Nanobody design against E. coli single-stranded DNA-binding protein

Target, the SSB domain of this Escherichia coli protein: VNKVILVGNLGQDPEVRYMPNGGAVANITLATSESWRDKATGEMKEQTEWHRVVLFGKLAEVASEYLRKGSQVYIEGQLRTRKWTDQSGQDRYTTEVVVNVGGTMQ

Starting nanobody: EVQLVESGGGVVQPGGSLRLSCAASGFTFSLAELYWYRQAAGIERELIASIDLDGDAAYVDSVKGRFTISRDNSENTMYLQMNSLRAEDTGLYYCAADALRRDSGIFRIARYWGQGTLVTVSS

Co-folded model of the target and the binder:
Amino acid sequence: VNKVILVGNLGQDPEVRYMPNGGAVANITLATSESWRDKATGEMKEQTEWHRVVLFGKLAEVASEYLRKGSQVYIEGQLRTRKWTDQSGQDRYTTEVVVNVGGTMQ
Amino acid sequence: EVQLVESGGGVVQPGGSLRLSCAASGFTFSLAELYWYRQAAGIERELIASIDLDGDAAYVDSVKGRFTISRDNSENTMYLQMNSLRAEDTGLYYCAADALRRDSGIFRIARYWGQGTLVTVSS
């Protein structure tokens, strides 16, 4: 099973681009945070984790119309790691949460 | 909450026709991209047709020319007209929707699924 659920806030407005076939892609940076009391000091601590979320198709367009920096979202998707080569020729791997996987027609 | 309910499945002879319906509720239907999937026994669920919110449809090669996907936003219903049915079309047919909906100040983005309707093509 490859399922991810995230609840968090957008760090910026969605970034939308279009693929050569005309399909939309929206990139969302999503913050999730945890807070706890440090038992040693009594201070409240907070840790934020950033997630890359990718939407495809018309969902990407609709999301970009409604979502803005700070919007709180609940996302169900799956993990996908993509390989790419940087300008120095080194292979890089980026893990994203992807929605609408397998729903795109060729 | 969110519901997708398929209907219209049944037993039909090769060469016959069926029309499937997917009644939806709990999200803004007119802003959703919609899909039909099918699953034959022992095989993974496969995407067979899609329709975007503008009504633009796409199909896999195995159904192109025989199946027609459509949507009626006034009835919150998607359809699949299946013509020239073949034995290999036998399977459980699911509707799915990619939707954004707002719930108590939270935007929810997910794919939702129906329970499926059975289509059997046999002589």

The site includes a target helix carrying Lys58, Leu59 and Tyr66, a strand from Ser71 to Glu76, and a loop from Asn100 to Met105. The binder's CDR3 loop pairs with the strand through backbone hydrogen bonds, while CDR1 and CDR2 meet the helix and loop. Numbering is sequential along each chain and follows no antibody scheme. All structures and shifts in binding are computed, not measured.

Round 1: what do D54K and D98L do to the starting binder?

Prediction: together they are neutral, and neither is kept. Binder Leu98 gives up aspartate's hydrogen bond to target Asn100 and packs against Leu59 and Val99. Binder Lys54 replaces a salt bridge to target Lys58 with a nearby like charge, so a gain and a loss may cancel.

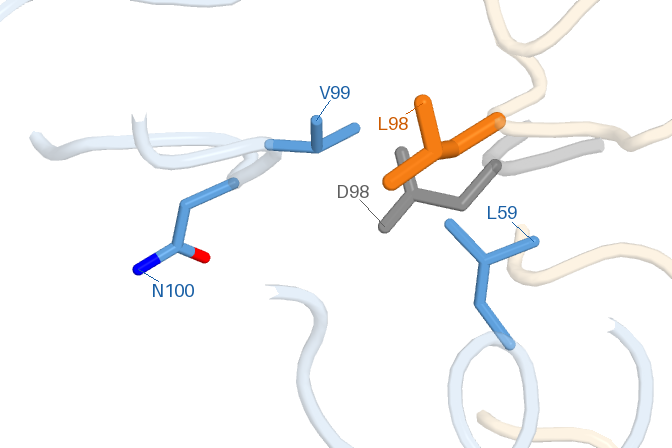
D98L beside target Leu59, Val99 and Asn100, with the old side chain gray, the new one orange and target residues blue. Dashes in these pictures mark polar contacts in a single prediction; the text follows the consensus of the predictions, so the two can differ.

Round 2: how do E33I, D98L and R111M fare?

Prediction: binding is about the same, so the starting design stays. Binder Ile33 and Leu98 both touch target Leu59, but the original side chains' hydrogen bonds to target Lys58 and Asn100 disappear. Added nonpolar contact may merely offset them.

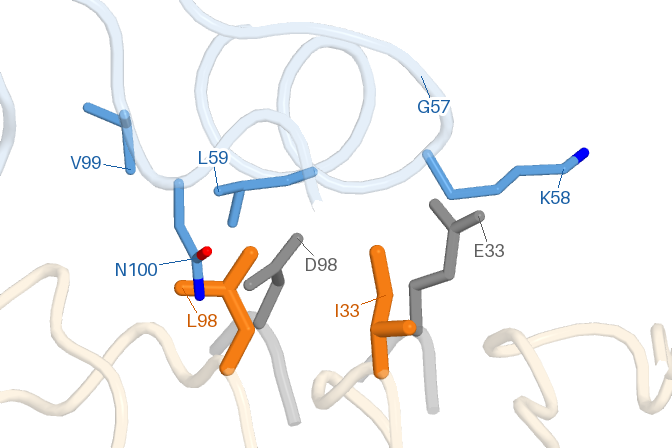
D98L and E33I near target Lys58, Leu59, Val99 and Asn100.

Round 3: what about Y59S with R111Y?

Prediction: binding is weaker, and the pair is dropped. Binder Tyr59 only grazed target Met105, whereas binder Arg111 hydrogen-bonded to target Asn100. The variant cannot be placed reliably, leaving the cause uncertain.

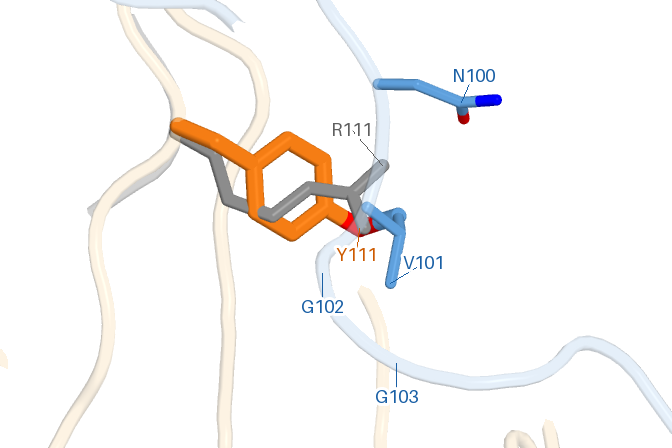
R111Y beside target Asn100 to Gly103.

Round 4: what follows from Y35R and Y59N?

Prediction: the pair is neutral and is not kept. Neither new side chain holds a steady contact, and binder positions 35 and 98 lose their hydrogen bonds to target Asn100. The contacts do not explain why this costs so little.

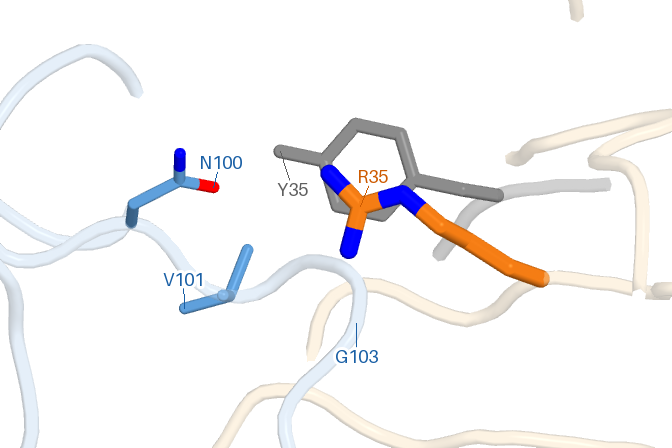
Y35R near target Asn100, Val101 and Gly103.

Round 5: what does A110K do alone?

Prediction: binding is essentially unchanged, so alanine stays. Binder Lys110 keeps alanine's contact with target Glu76 and adds a salt bridge. Such pairs often yield little, because both charges already interact well with water.

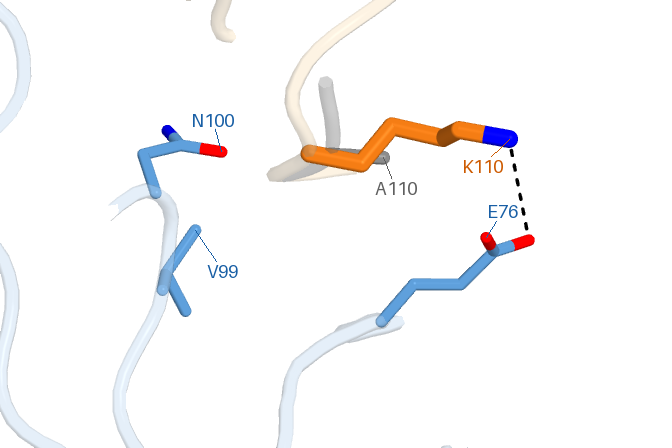
A110K with target Glu76, Val99 and Asn100.

Round 6: how do G55S, A58K and R108V fare?

Prediction: binding is stronger, making this the best design so far. Binder Val108 lies against target Tyr74 and binder Lys58 against target Met105, as their predecessors did, while binder Ser55 has no lasting contact. Valine's preference for strands may suit the CDR3 pairing, but no single change can be credited.

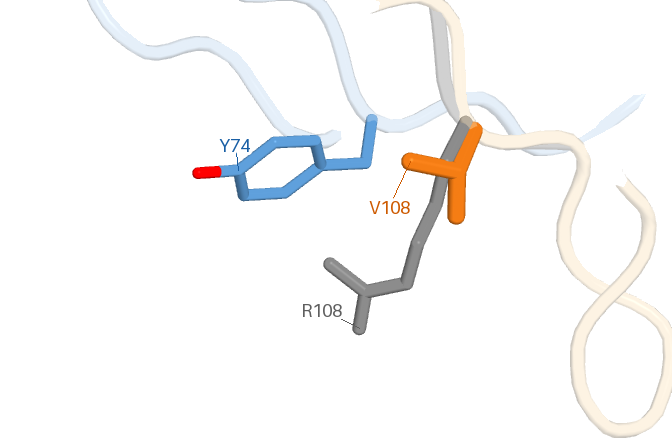
R108V beside target Tyr74.

Round 7: what happens when E33L and I109A are added?

Prediction: they are strongly deleterious and are discarded. Binder Ile109 nestled among target Leu55, Leu59 and Ile75, a hydrophobic patch that alanine is probably too small to cover. With two changes and no dependable model of the complex, that remains an inference.

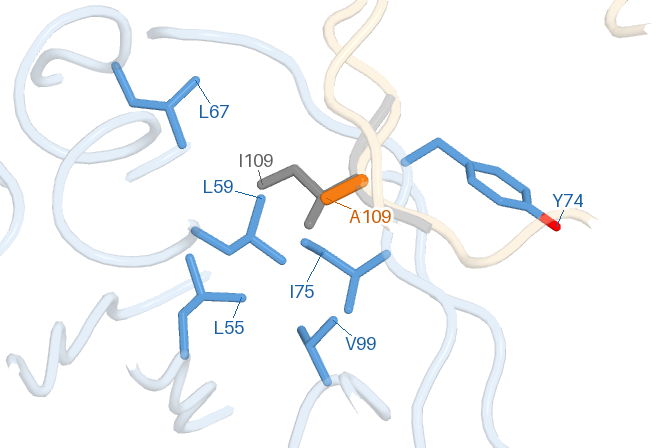
I109A among target Leu55, Leu59, Tyr74 and Ile75.

Round 8: what does D98L do by itself?

Prediction: it is beneficial and joins the best design so far. Binder Asp98 hydrogen-bonded to target Asn100; leucine still touches that residue and also reaches Leu59 and Val99. These nonpolar neighbours seem to suit leucine, an advantage that accompanying changes may have masked in rounds 1 and 2.

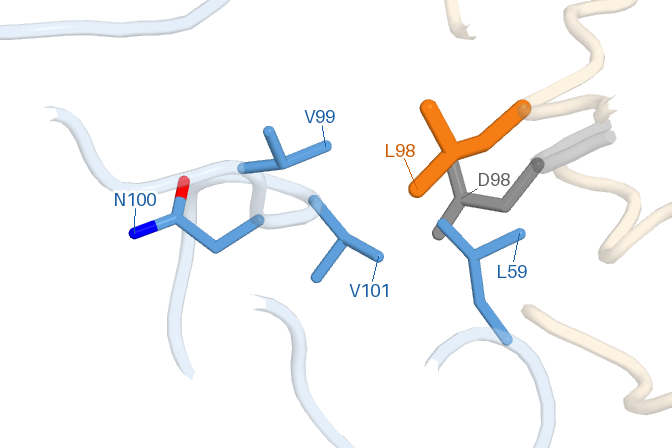
D98L with target Leu59, Val99, Asn100 and Val101.

Round 9: how does V108D fare?

Prediction: binding is weaker, so valine stays. Either residue rests on target Tyr74, and the contacts show no obvious loss. Aspartate may be a poorer partner for the ring, and it favors strands less.

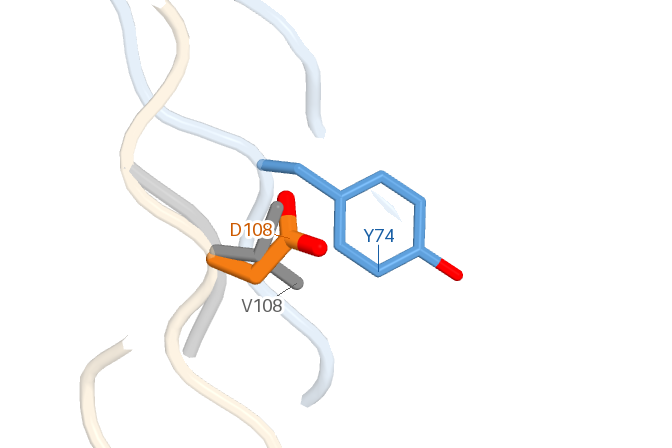
V108D beside target Tyr74.

Round 10: what comes of S50A, L100K and R111P?

Prediction: binding is much weaker, and all three are dropped. Binder Pro111 loses arginine's hydrogen bond to the target Val101 backbone, and binder position 100 shifts from target Ala63 to Val62 and Tyr66. Binder position 50 remains marginal. Proline may distort CDR3, or lysine's charge may sit poorly on the nonpolar helix face.

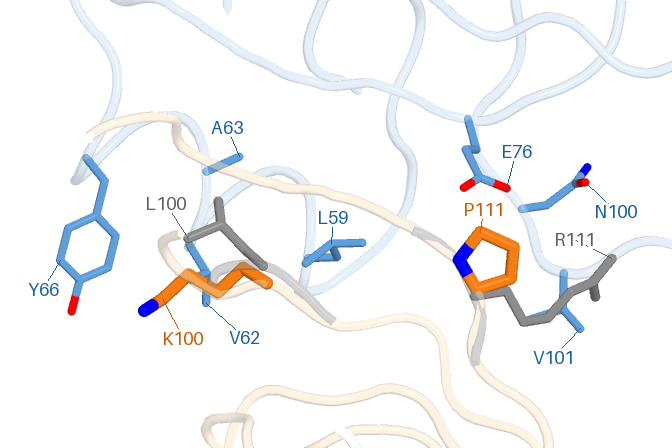
R111P and L100K near target Val62, Ala63, Tyr66, Glu76 and Val101.

Round 11: what about F107Y with A110K?

Prediction: the pair is beneficial, and both are carried forward. Binder Tyr107 retains phenylalanine's packing against target Tyr66 and Leu67 and its backbone bonds to Gln72 and Tyr74. Binder Lys110 adds a salt bridge to target Glu76. A110K was neutral alone, which hints at a role for tyrosine, but that was in an earlier design.

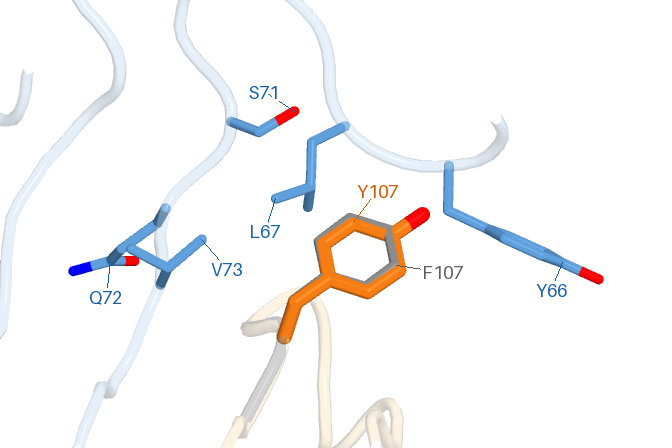
F107Y with target Tyr66, Leu67 and Gln72.

Round 12: what do Y35L and I109W do?

Prediction: binding is far weaker, and neither is kept. Binder Tyr35 touched target Val101, and binder Ile109 fitted against target Leu55, Leu59 and Ile75. Tryptophan may be too bulky there, though losing tyrosine could also matter; no trustworthy structure emerges to settle it.

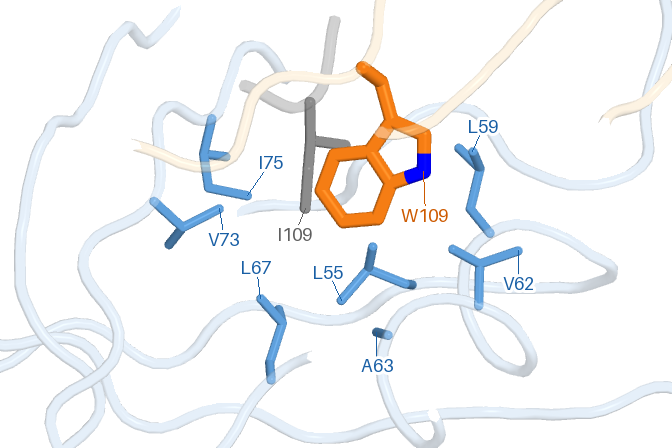
I109W among target Leu55, Leu59, Val73 and Ile75.

Round 13: what is the effect of Y107D?

Prediction: it is deleterious, so tyrosine stays. Binder Asp107 preserves the backbone pairing and contact with target Leu67, but both it and binder Leu31 lose touch with target Tyr66. An aromatic ring apparently supplies packing that backbone bonds cannot replace.

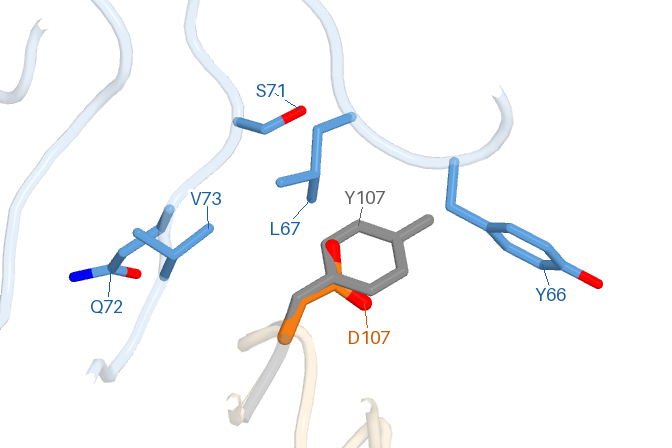
Y107D near target Tyr66, Leu67 and Gln72.

Round 14: how does E33Y fare?

Prediction: binding is stronger, giving a new best design so far. Like glutamate, binder Tyr33 hydrogen-bonds to the target Lys58 backbone, but it trades a bond to Leu59 for packing against Leu59 and Val101. Binder Tyr35 and Tyr37 gain bonds to the backbone of target Val101 and Gly103, respectively, while some other contacts lapse. The ring may help by bridging helix and loop.

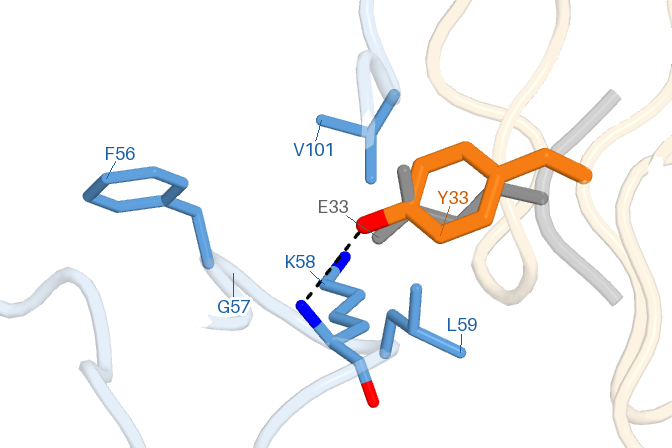
E33Y with target Lys58, Leu59 and Val101.

Round 15: what does Y35A do?

Prediction: it is strongly deleterious and is rejected. Binder Ala35 loses tyrosine's hydrogen bond and packing at target Val101 and Gly103, and binder Tyr37 and Leu47 also shed loop contacts. Since arginine was tolerated in round 4, side-chain size may matter, or tyrosine may have become more important as the interface changed.

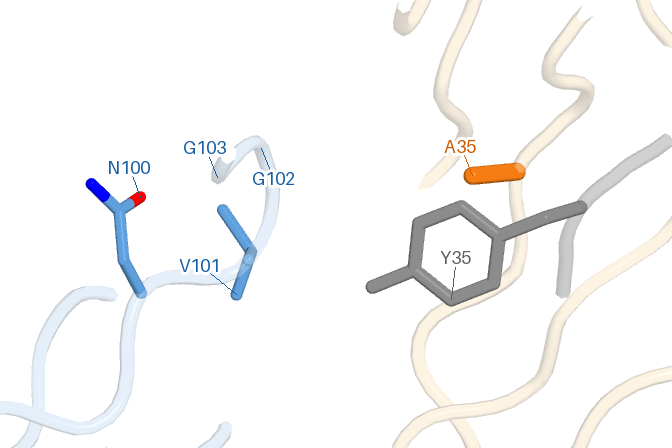
Y35A beside target Asn100 to Gly103.

Round 16: what follows from L31F, Y33R and Y107T?

Prediction: binding is much weaker, and none is kept. Binder Arg33 bonds to the target Phe56 backbone but abandons Lys58, Leu59 and Val101. Binder Thr107 loses target Tyr66, while binder Phe31 keeps leucine's partners. Removing both tyrosine rings is a plausible cause, though the effects cannot be separated.

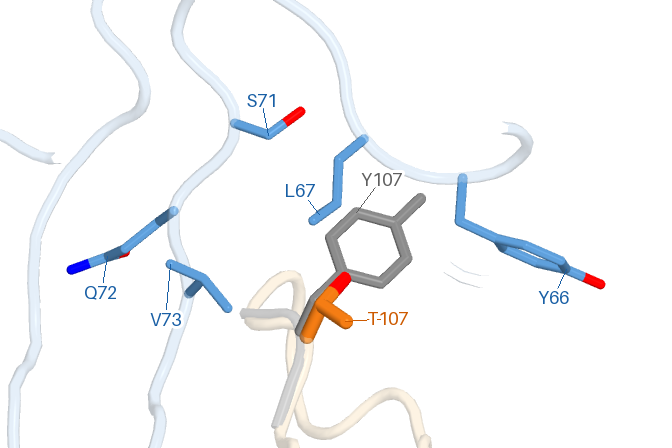
Y107T near target Tyr66, Leu67 and Gln72.

Round 17: what about I106T with R111T?

Prediction: the pair is strongly deleterious and is dropped. Binder Thr106 adds a hydrogen bond to target Gln72, but binder Thr111 loses arginine's bond to the target Asn100 backbone. Binder Tyr35 and Tyr37 also lose their bonds to that loop, suggesting a looser hold that neither change can be blamed for alone.

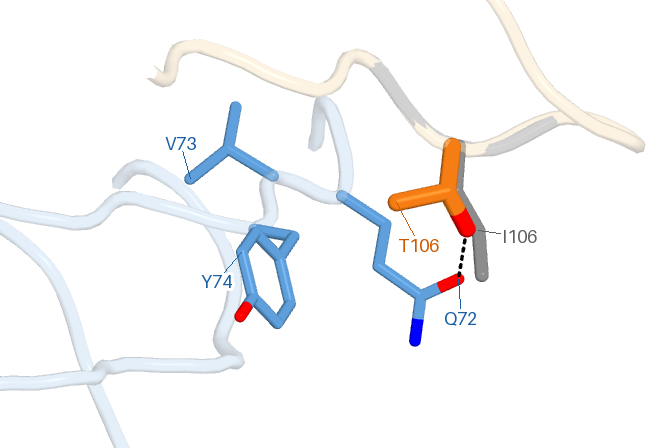
I106T with target Gln72, Val73 and Tyr74.

The best design overall comes from round 14 and carries E33Y, G55S, A58K, D98L, F107Y, R108V and A110K. Its predicted binding is far stronger than the starting design's, and its interface is modelled with confidence.

Final sequence: EVQLVESGGGVVQPGGSLRLSCAASGFTFSLAYLYWYRQAAGIERELIASIDLDSDAKYVDSVKGRFTISRDNSENTMYLQMNSLRAEDTGLYYCAALALRRDSGIYVIKRYWGQGTLVTVSS

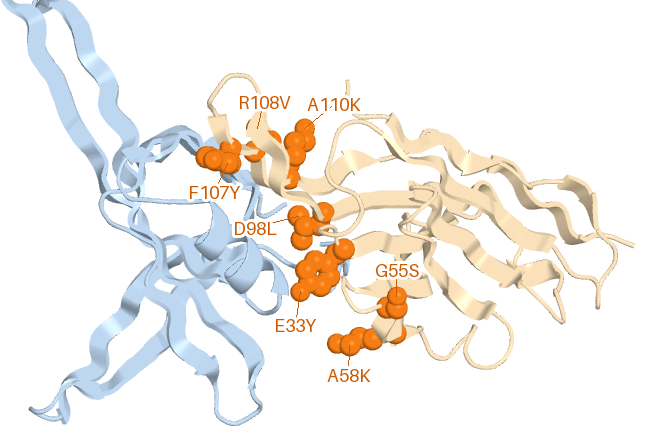
The final complex, with the target pale blue, the binder pale orange and side chains that differ from the start as orange spheres.

The predictions favor a binder whose CDR3 pairs with the target strand from Gln72 to Glu76 and supports that pairing with nonpolar packing. In the binder, this means an aromatic ring at 107 against target Tyr66, valine rather than aspartate at 108, leucine at 98 near target Val99, and probably isoleucine's size at 109. Binder tyrosines at 33 and 35 combine packing with hydrogen bonds to the target backbone. Binder Asp52, Asp54 and Asp56 complement target Lys58, and binder Lys110 pairs with target Glu76, although no salt bridge is shown to help alone.

The predictions disfavor aspartate at binder positions 107 and 108 and alanine at 35. Less certainly, because these changes came in combinations, they argue against shrinking or enlarging binder Ile109 and against proline, threonine or tyrosine at 111. An added polar contact does not by itself ensure stronger predicted binding; the clearest single gains come from added packing around target Leu59 and the stretch from Val99 to Val101.